Replacements in a nanobody directed against Lactococcus excisionase

The target was excisionase from Lactococcus, or possibly one domain of it.

Target sequence: MDINNFPDKLFTKKQLLEKFFPAIHKSTLERYMRDINKNDDFKEIISRPTSQMTLINAKGFFLYLKYKESQLHK

Starting nanobody, numbered sequentially rather than by an antibody scheme: EVQLVESGGGLVQPGRSLTLSCAASGFTVSTRMVGWYRQAPGKQRELVAAIPTRGTIYADSVKGRFTISRDNAKNSIYLQMNSLRPEDTALYYCARIYSSGGGLLAVWGQGTQVTVSS

All structures and outcomes described here were predicted by computation, and none was measured in an experiment.

1. The first candidate combined R32K in CDR1 with L104F in CDR3. R32 had only grazed target D41, whereas L104 had packed against target K59, G60 and L63 and hydrogen-bonded through its backbone to target D8. The predicted effect on binding, relative to the starting design, was essentially nil. K32 made no lasting contact, and F104 lay against target F42, I45, G60 and L63, giving up D8 and K59. The new hydrophobic packing may have offset those losses. The starting design remained the running best.

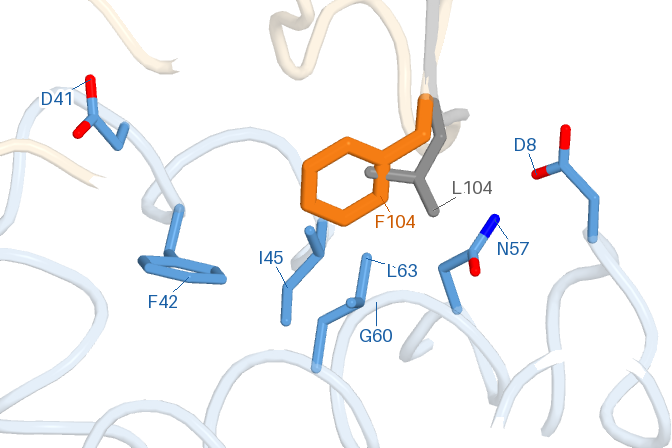
L104F among target residues including F42, I45, G60 and L63, with the old side chain in gray, the new one in orange and the target in blue. Here and below, any dashes link polar atoms that lie close in one sampled model; the text follows the consensus of the predictions, so the two can differ.

2. P52L and G55D both altered CDR2, where P52 had rested on target Y67 and G55 had lightly touched target S70 and Q71. The pair was evaluated for its effect on binding, and the prediction was unfavorable. The nanobody could not be placed reliably, so its new contacts were unknown. Proline restricts the backbone and glycine permits unusual turns, so either replacement could have reshaped the loop. Neither was kept.

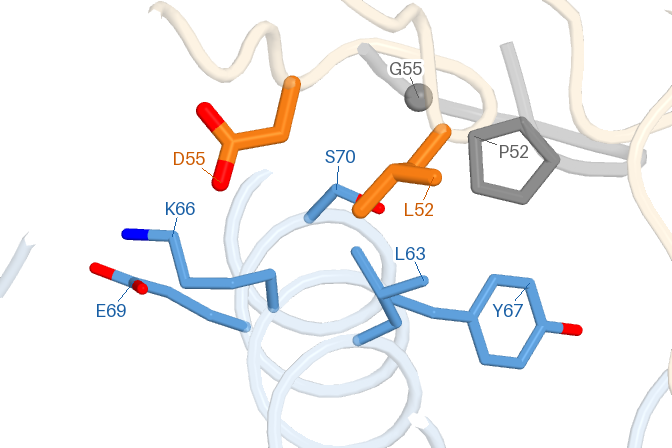
P52L and G55D near target L63, K66, Y67, E69 and S70.

3. T53V and A59I were made together in CDR2. T53 had marginal contact with target D41 and Y67, and A59 with target D2, I3 and N4. In this candidate, modelled recognition of the target was about as good as in the running best. V53 had no stable partner, while I59 packed against target D2. The threonine hydroxyl appeared dispensable at this stage, unless the added packing compensated for it. The running best was unchanged.

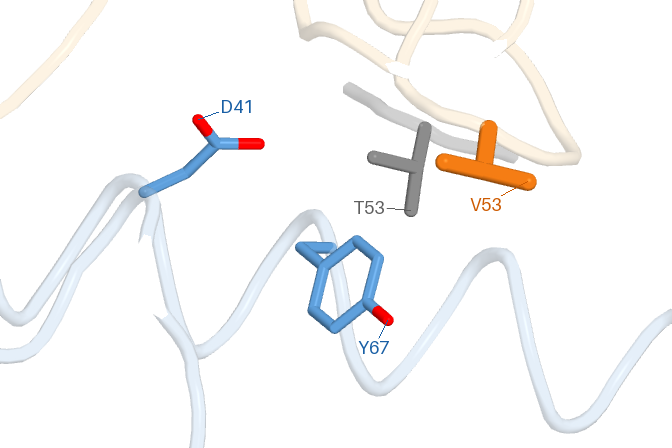
T53V with target D41 and Y67.

4. M33K in CDR1 was paired with T53M in CDR2. M33 had packed against target F42 and L63, and T53 had skirted target D41 and Y67. The candidate was predicted to lose a great deal of affinity and was set aside. No dependable binding geometry emerged. Placing a charged lysine against hydrophobic side chains was a plausible cause, since the charge would have to shed water, although the larger residue at position 53 may also have contributed.

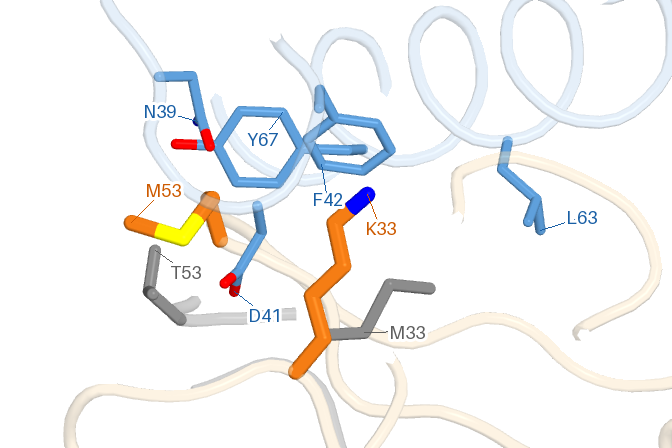
M33K and T53M laid onto the earlier design's pose, near target D41, F42, L63 and Y67.

5. R32H in CDR1 accompanied S99A in CDR3. R32 had brushed target D41. S99 had formed a backbone-to-backbone hydrogen bond with target D41, bonded through its hydroxyl to the backbones of target D41 and E44, and packed against E44. What these replacements did to predicted binding was to improve it. H32 had no steady partner, and A99 packed against target E44 and I45 without the serine's hydrogen bonds. A methyl group may have suited this site better than a hydroxyl, whose bonds must repay those lost with water, though its effect was not separated from that of R32H. Both entered the new running best.

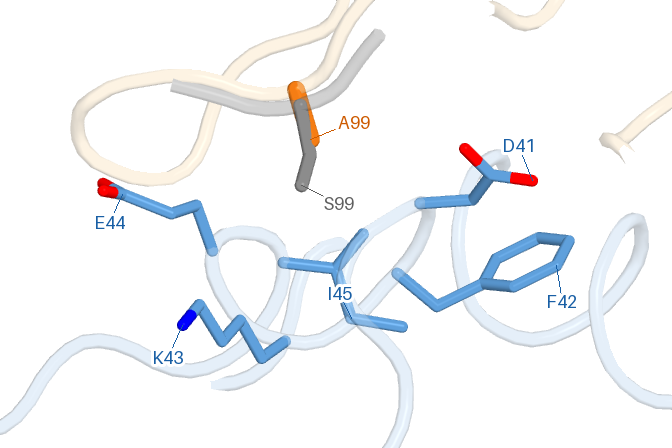
S99A beside the target segment from D41 to I45.

6. M33K was next combined with P52H. In the running best, M33 had lain against target D41 and F42, and P52 against target F42 and Y67. The computed assessment of binding was strongly unfavorable, and the pair was discarded. The model gave no trustworthy arrangement of the complex. Both replacements put polar groups where nonpolar side chains had met target F42, which suggested that this aromatic surface had lost suitable partners.

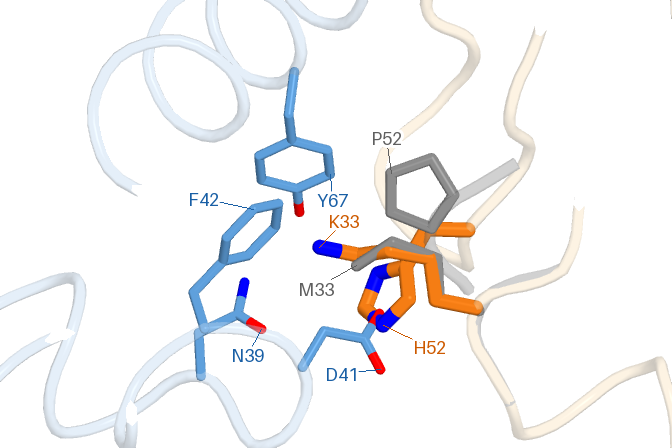
M33K and P52H superimposed on the earlier design's pose, with target N39, D41, F42 and Y67.

7. R54K and G55F changed neighboring CDR2 residues at the edge of the interface. R54 had made slight contact with target Y67 and Q71, and G55 with target S70 and Q71. Predicted recognition of the target was much poorer, so the running best stood. The candidate's position on the target was uncertain, and the faint original contacts did not explain so large a loss. Together with the earlier G55D candidate, the result hinted that the loop needed glycine, but a cost from R54K could not be excluded.

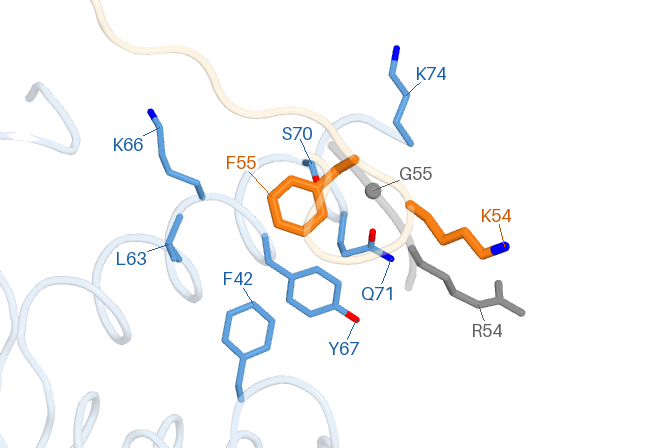
G55F and R54K with target residues including K66, Y67, S70 and Q71.

8. P52A in CDR2 was joined by G102N in CDR3. P52 had packed against target F42 and Y67, while the backbone of G102 had hydrogen-bonded to the backbone of target E44 and to target N57. The candidate was expected to lose affinity and was not retained. It yielded no reliable pose. Alanine may have loosened CDR2, or an asparagine side chain may have hindered the close approach of CDR3 to the target backbone.

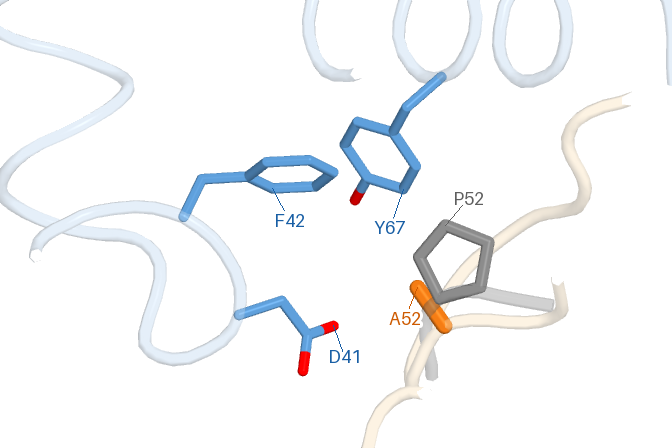
P52A with target D41, F42 and Y67.

9. R54M and G102A replaced the arginine that had grazed target Y67 and Q71 and the glycine that had bonded to target E44 and N57. Their effect, relative to the running best, was to reduce predicted binding. M54 kept the same faint contacts, but A102 lost the hydrogen bonds and only brushed target D8 and N57. Elsewhere, binder M33 left target D41 and F42 for L63, and binder P52 also left F42. Binder T56 gained a backbone hydrogen bond to target S70, and binder I57 packed against target Y67. This shift suggested that even a methyl group at position 102 could disturb the fit, although R54M might have shared responsibility. Neither was carried forward.

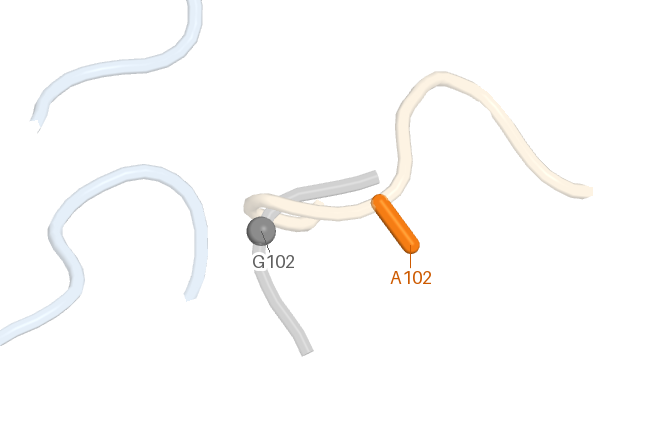
G102A, with the old binder laid onto the new pose.

10. S100R and G103R introduced two arginines into CDR3. S100 had lightly touched target E44, and G103 had skirted target D8, E44 and N57. When the pair was evaluated for binding, the prediction was favorable. The arginines made the same marginal contacts and formed no salt bridge, so direct contacts did not account for the gain. Longer-range attraction to the acidic target residues D8 and E44 was one possibility. The candidate became the running best.

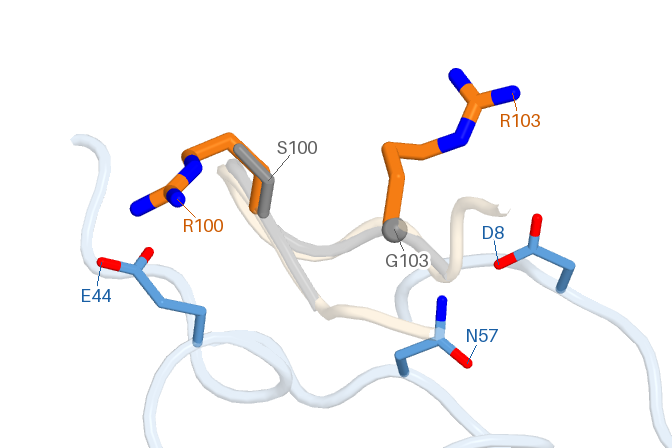
G103R and S100R near target D8, E44 and N57.

11. M33R was tested with R54Y. M33 had packed against target D41 and F42, and R54 had bordered target Y67 and Q71. Modelled recognition was far poorer, and the candidate was dropped. No convincing complex was obtained. Despite the nearby acidic target D41, arginine at position 33 fared as badly as lysine had, consistent with a need for nonpolar packing against target F42. The tyrosine's share was unresolved.

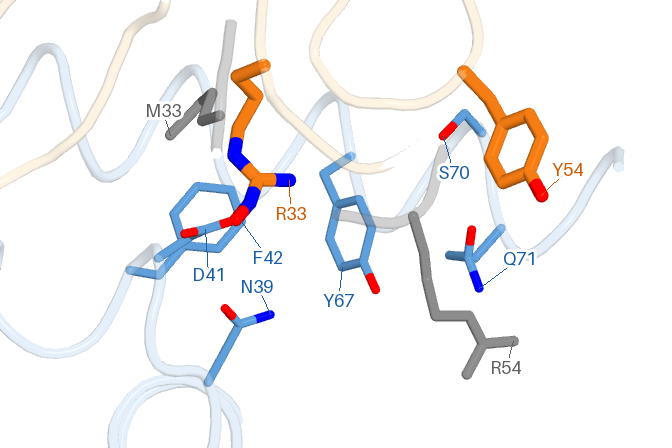
M33R and R54Y with target residues including D41, F42, Y67 and Q71.

12. M33P was combined with R103K. The methionine had rested on target D41 and F42, and the arginine had loosely approached target D8, E44 and N57. This candidate was predicted to lose much of the running best's affinity and was not adopted. K103 retained the charge and the slight contacts, but P33 reached only target D41. Binder P52 also lost target F42, and binder T53 lost its backbone hydrogen bond to target D41. A new backbone bond from binder R54 to target S70 and the separation of binder K63 from the like-charged target K66 apparently did not compensate. Lost packing around target F42 seemed the likeliest cause.

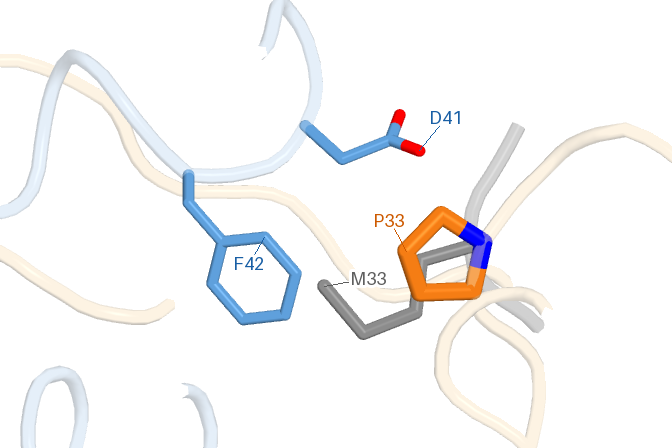
M33P beside target D41 and F42.

13. T31N in CDR1 was paired with A99S, which restored the original serine. T31 had made no persistent contact, while A99 had packed against target E44 and I45. The two replacements reduced computed binding, and the running best was kept. N31 grazed target D41. S99 hydrogen-bonded to the backbones of target D41 and E44 and packed against E44 but no longer I45, while binder T53 lost a hydrogen bond to target D41. Alanine's nonpolar contact again seemed worth more than serine's polar ones, though T31N may have contributed.

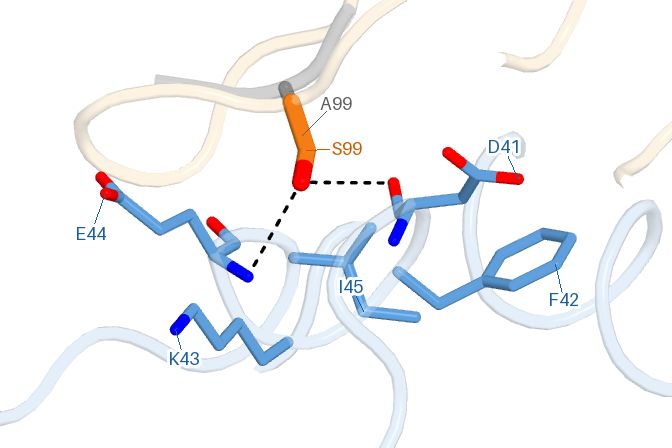
A99S alongside target D41 through I45.

14. R54Y in CDR2 was combined with G101E in CDR3. R54 had marginally contacted target Y67 and Q71, and the backbone of G101 had hydrogen-bonded to target E44. The predicted effect on binding was judged unfavorable, and neither replacement was kept. Both new residues preserved their predecessors' contacts, which therefore left the decline unexplained. The glutamate may have been repelled by target E44, or the loop may have preferred glycine. Removing R54 also made the binder less positive.

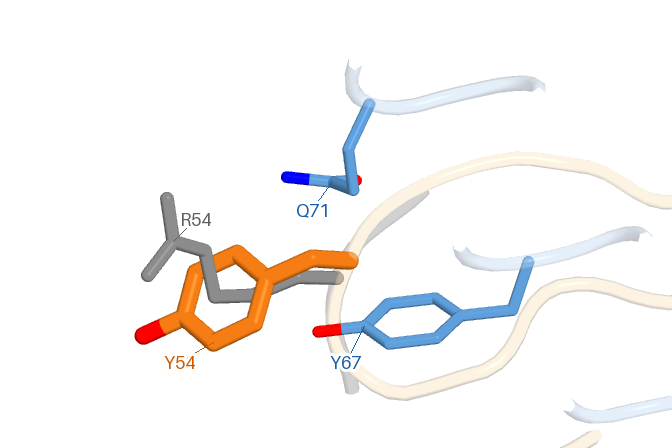
R54Y with target Y67 and Q71.

15. M33H and G102A altered the methionine that had lain on target D41 and F42 and the glycine that had bonded to target E44 and N57. In this candidate, predicted recognition was much weaker, leaving the running best in place. Its contacts could not be assigned with confidence. The loss exceeded that of the earlier G102A candidate, suggesting that the more rigid, polar histidine substituted poorly for methionine, although the two candidates had different backgrounds.

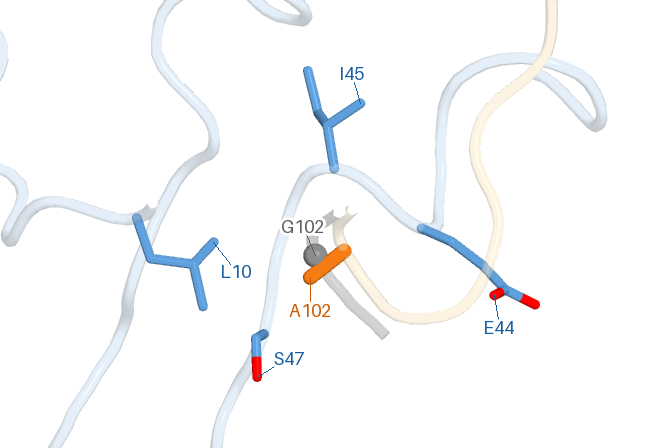
G102A near target L10, E44, I45 and S47.

16. T56I in CDR2 accompanied G102T. T56 had only brushed target S70, whereas G102 had made its backbone bonds to target E44 and N57. The candidate was expected to suffer a large loss of affinity and was rejected. I56 still grazed target S70. T102 kept its backbone bonds and added packing against target L10 and S47, but binder A99 lost contact with target I45. The branched side chain may have strained the loop or displaced it locally, at a cost that the extra packing did not repay.

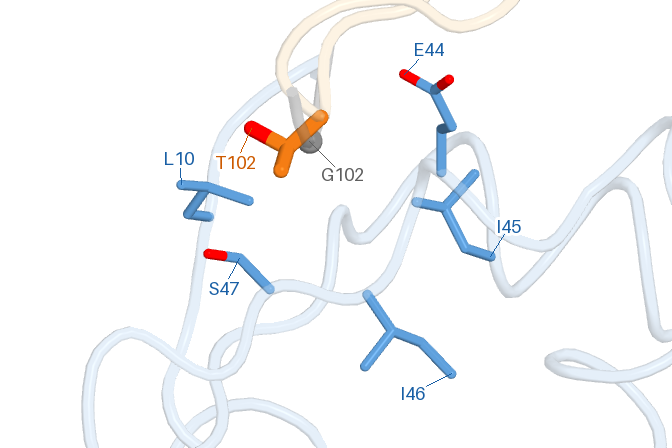
G102T with target L10, E44, I45, I46 and S47.

17. G102T was then paired with M33W, again changing the residues that had bonded to target E44 and N57 and packed against target D41 and F42, respectively. Their effect was to reduce predicted binding sharply, and the running best was retained. No credible pose was found. Tryptophan may have been too bulky despite its hydrophobicity, but the previous G102T candidate had also declined steeply, so little could be concluded about M33W itself.

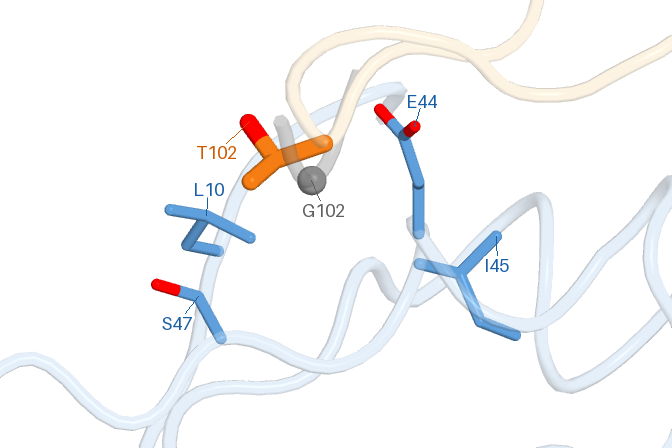
G102T beside target L10, E44, I45 and S47.

18. L105F and A106Y placed aromatic residues toward the end of CDR3, where neither L105 nor A106 had held a steady contact with the target. The computed verdict on binding was favorable. F105 still had no stable partner, and Y106 just reached target K59. Elsewhere, binder K63 gained a salt bridge with target E69, and binder P52 left target Y67. Binder D60 lost both its backbone hydrogen bond and its like-charge proximity to target D2, which now lay near binder E46. The aromatic residues may have acted indirectly, by supporting CDR3 or adjusting the nanobody's orientation. Both were carried into the running best.

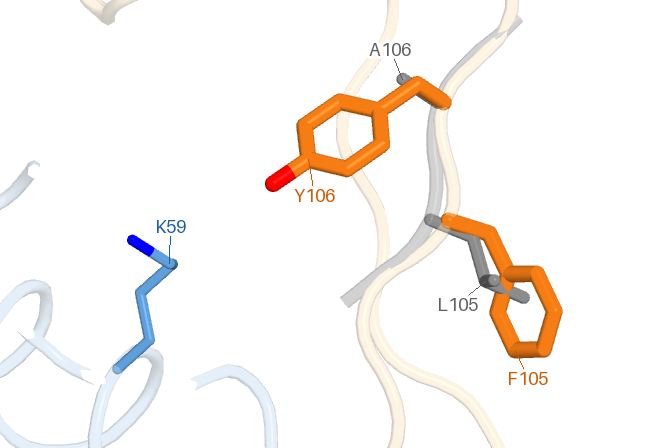
A106Y and L105F with target K59.

19. A99S and R100S returned two CDR3 positions to serine. A99 had packed against target E44 and I45, and R100 had lightly touched target E44. Modelled recognition of the target was poorer, and the pair was not kept. S99 packed against target E44 alone, while S100 retained the slight contact with that residue. Loss of the contact with target I45 echoed the earlier A99S candidate, and removal of a positive charge may have added to the cost.

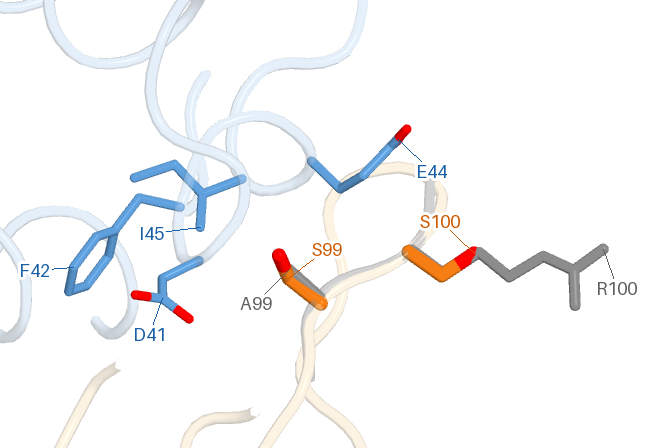
A99S and R100S near target D41, F42, E44 and I45.

The best design overall was candidate 18, which carried R32H, S99A, S100R, G103R, L105F and A106Y. It was predicted to bind far better than the starting nanobody, although its interface was modelled with only moderate confidence.

Final sequence: EVQLVESGGGLVQPGRSLTLSCAASGFTVSTHMVGWYRQAPGKQRELVAAIPTRGTIYADSVKGRFTISRDNAKNSIYLQMNSLRPEDTALYYCARIYARGGRLFYVWGQGTQVTVSS

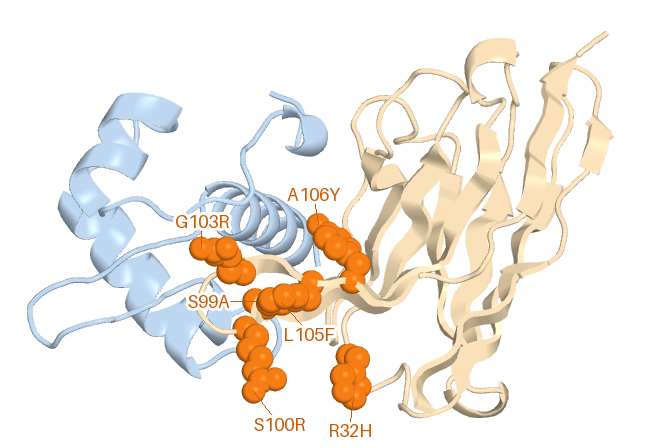
The whole final complex, with the target in pale blue, the binder in pale orange and the side chains that differ from the start as orange spheres.

In the final model, CDR3 carried much of the interface. Binder A99 packed against target E44 and I45, the backbones of binder G101 and G102 bonded to target E44, and G102 also bonded to target N57. Binder L104 lay against target D8, K59 and G60. From the other loops, M33 met target F42, T53 hydrogen-bonded to target D41, and I57 packed against target L63, K66 and Y67. In the framework, L47 engaged target I3 and N4, while D60 and K63 formed salt bridges with target K66 and E69, respectively. Binder I57 and these framework residues were never varied.

Because replacements always came in pairs, the preferences at single positions remained inferences. The predictions favored a flexible, nonpolar methionine at binder position 33, alanine over serine at 99, and glycine at 102 and probably 101. They also favored arginines at 100 and 103, near the target's acidic residues, and aromatic side chains at 105 and 106, while position 104 accepted leucine or phenylalanine. They disfavored every candidate that altered binder P52, R54 or G55, as well as the one that put a negative charge beside target E44. Above all, they argued against replacing the methionine that faced target F42 or adding a side chain at position 102, where the binder and target backbones met.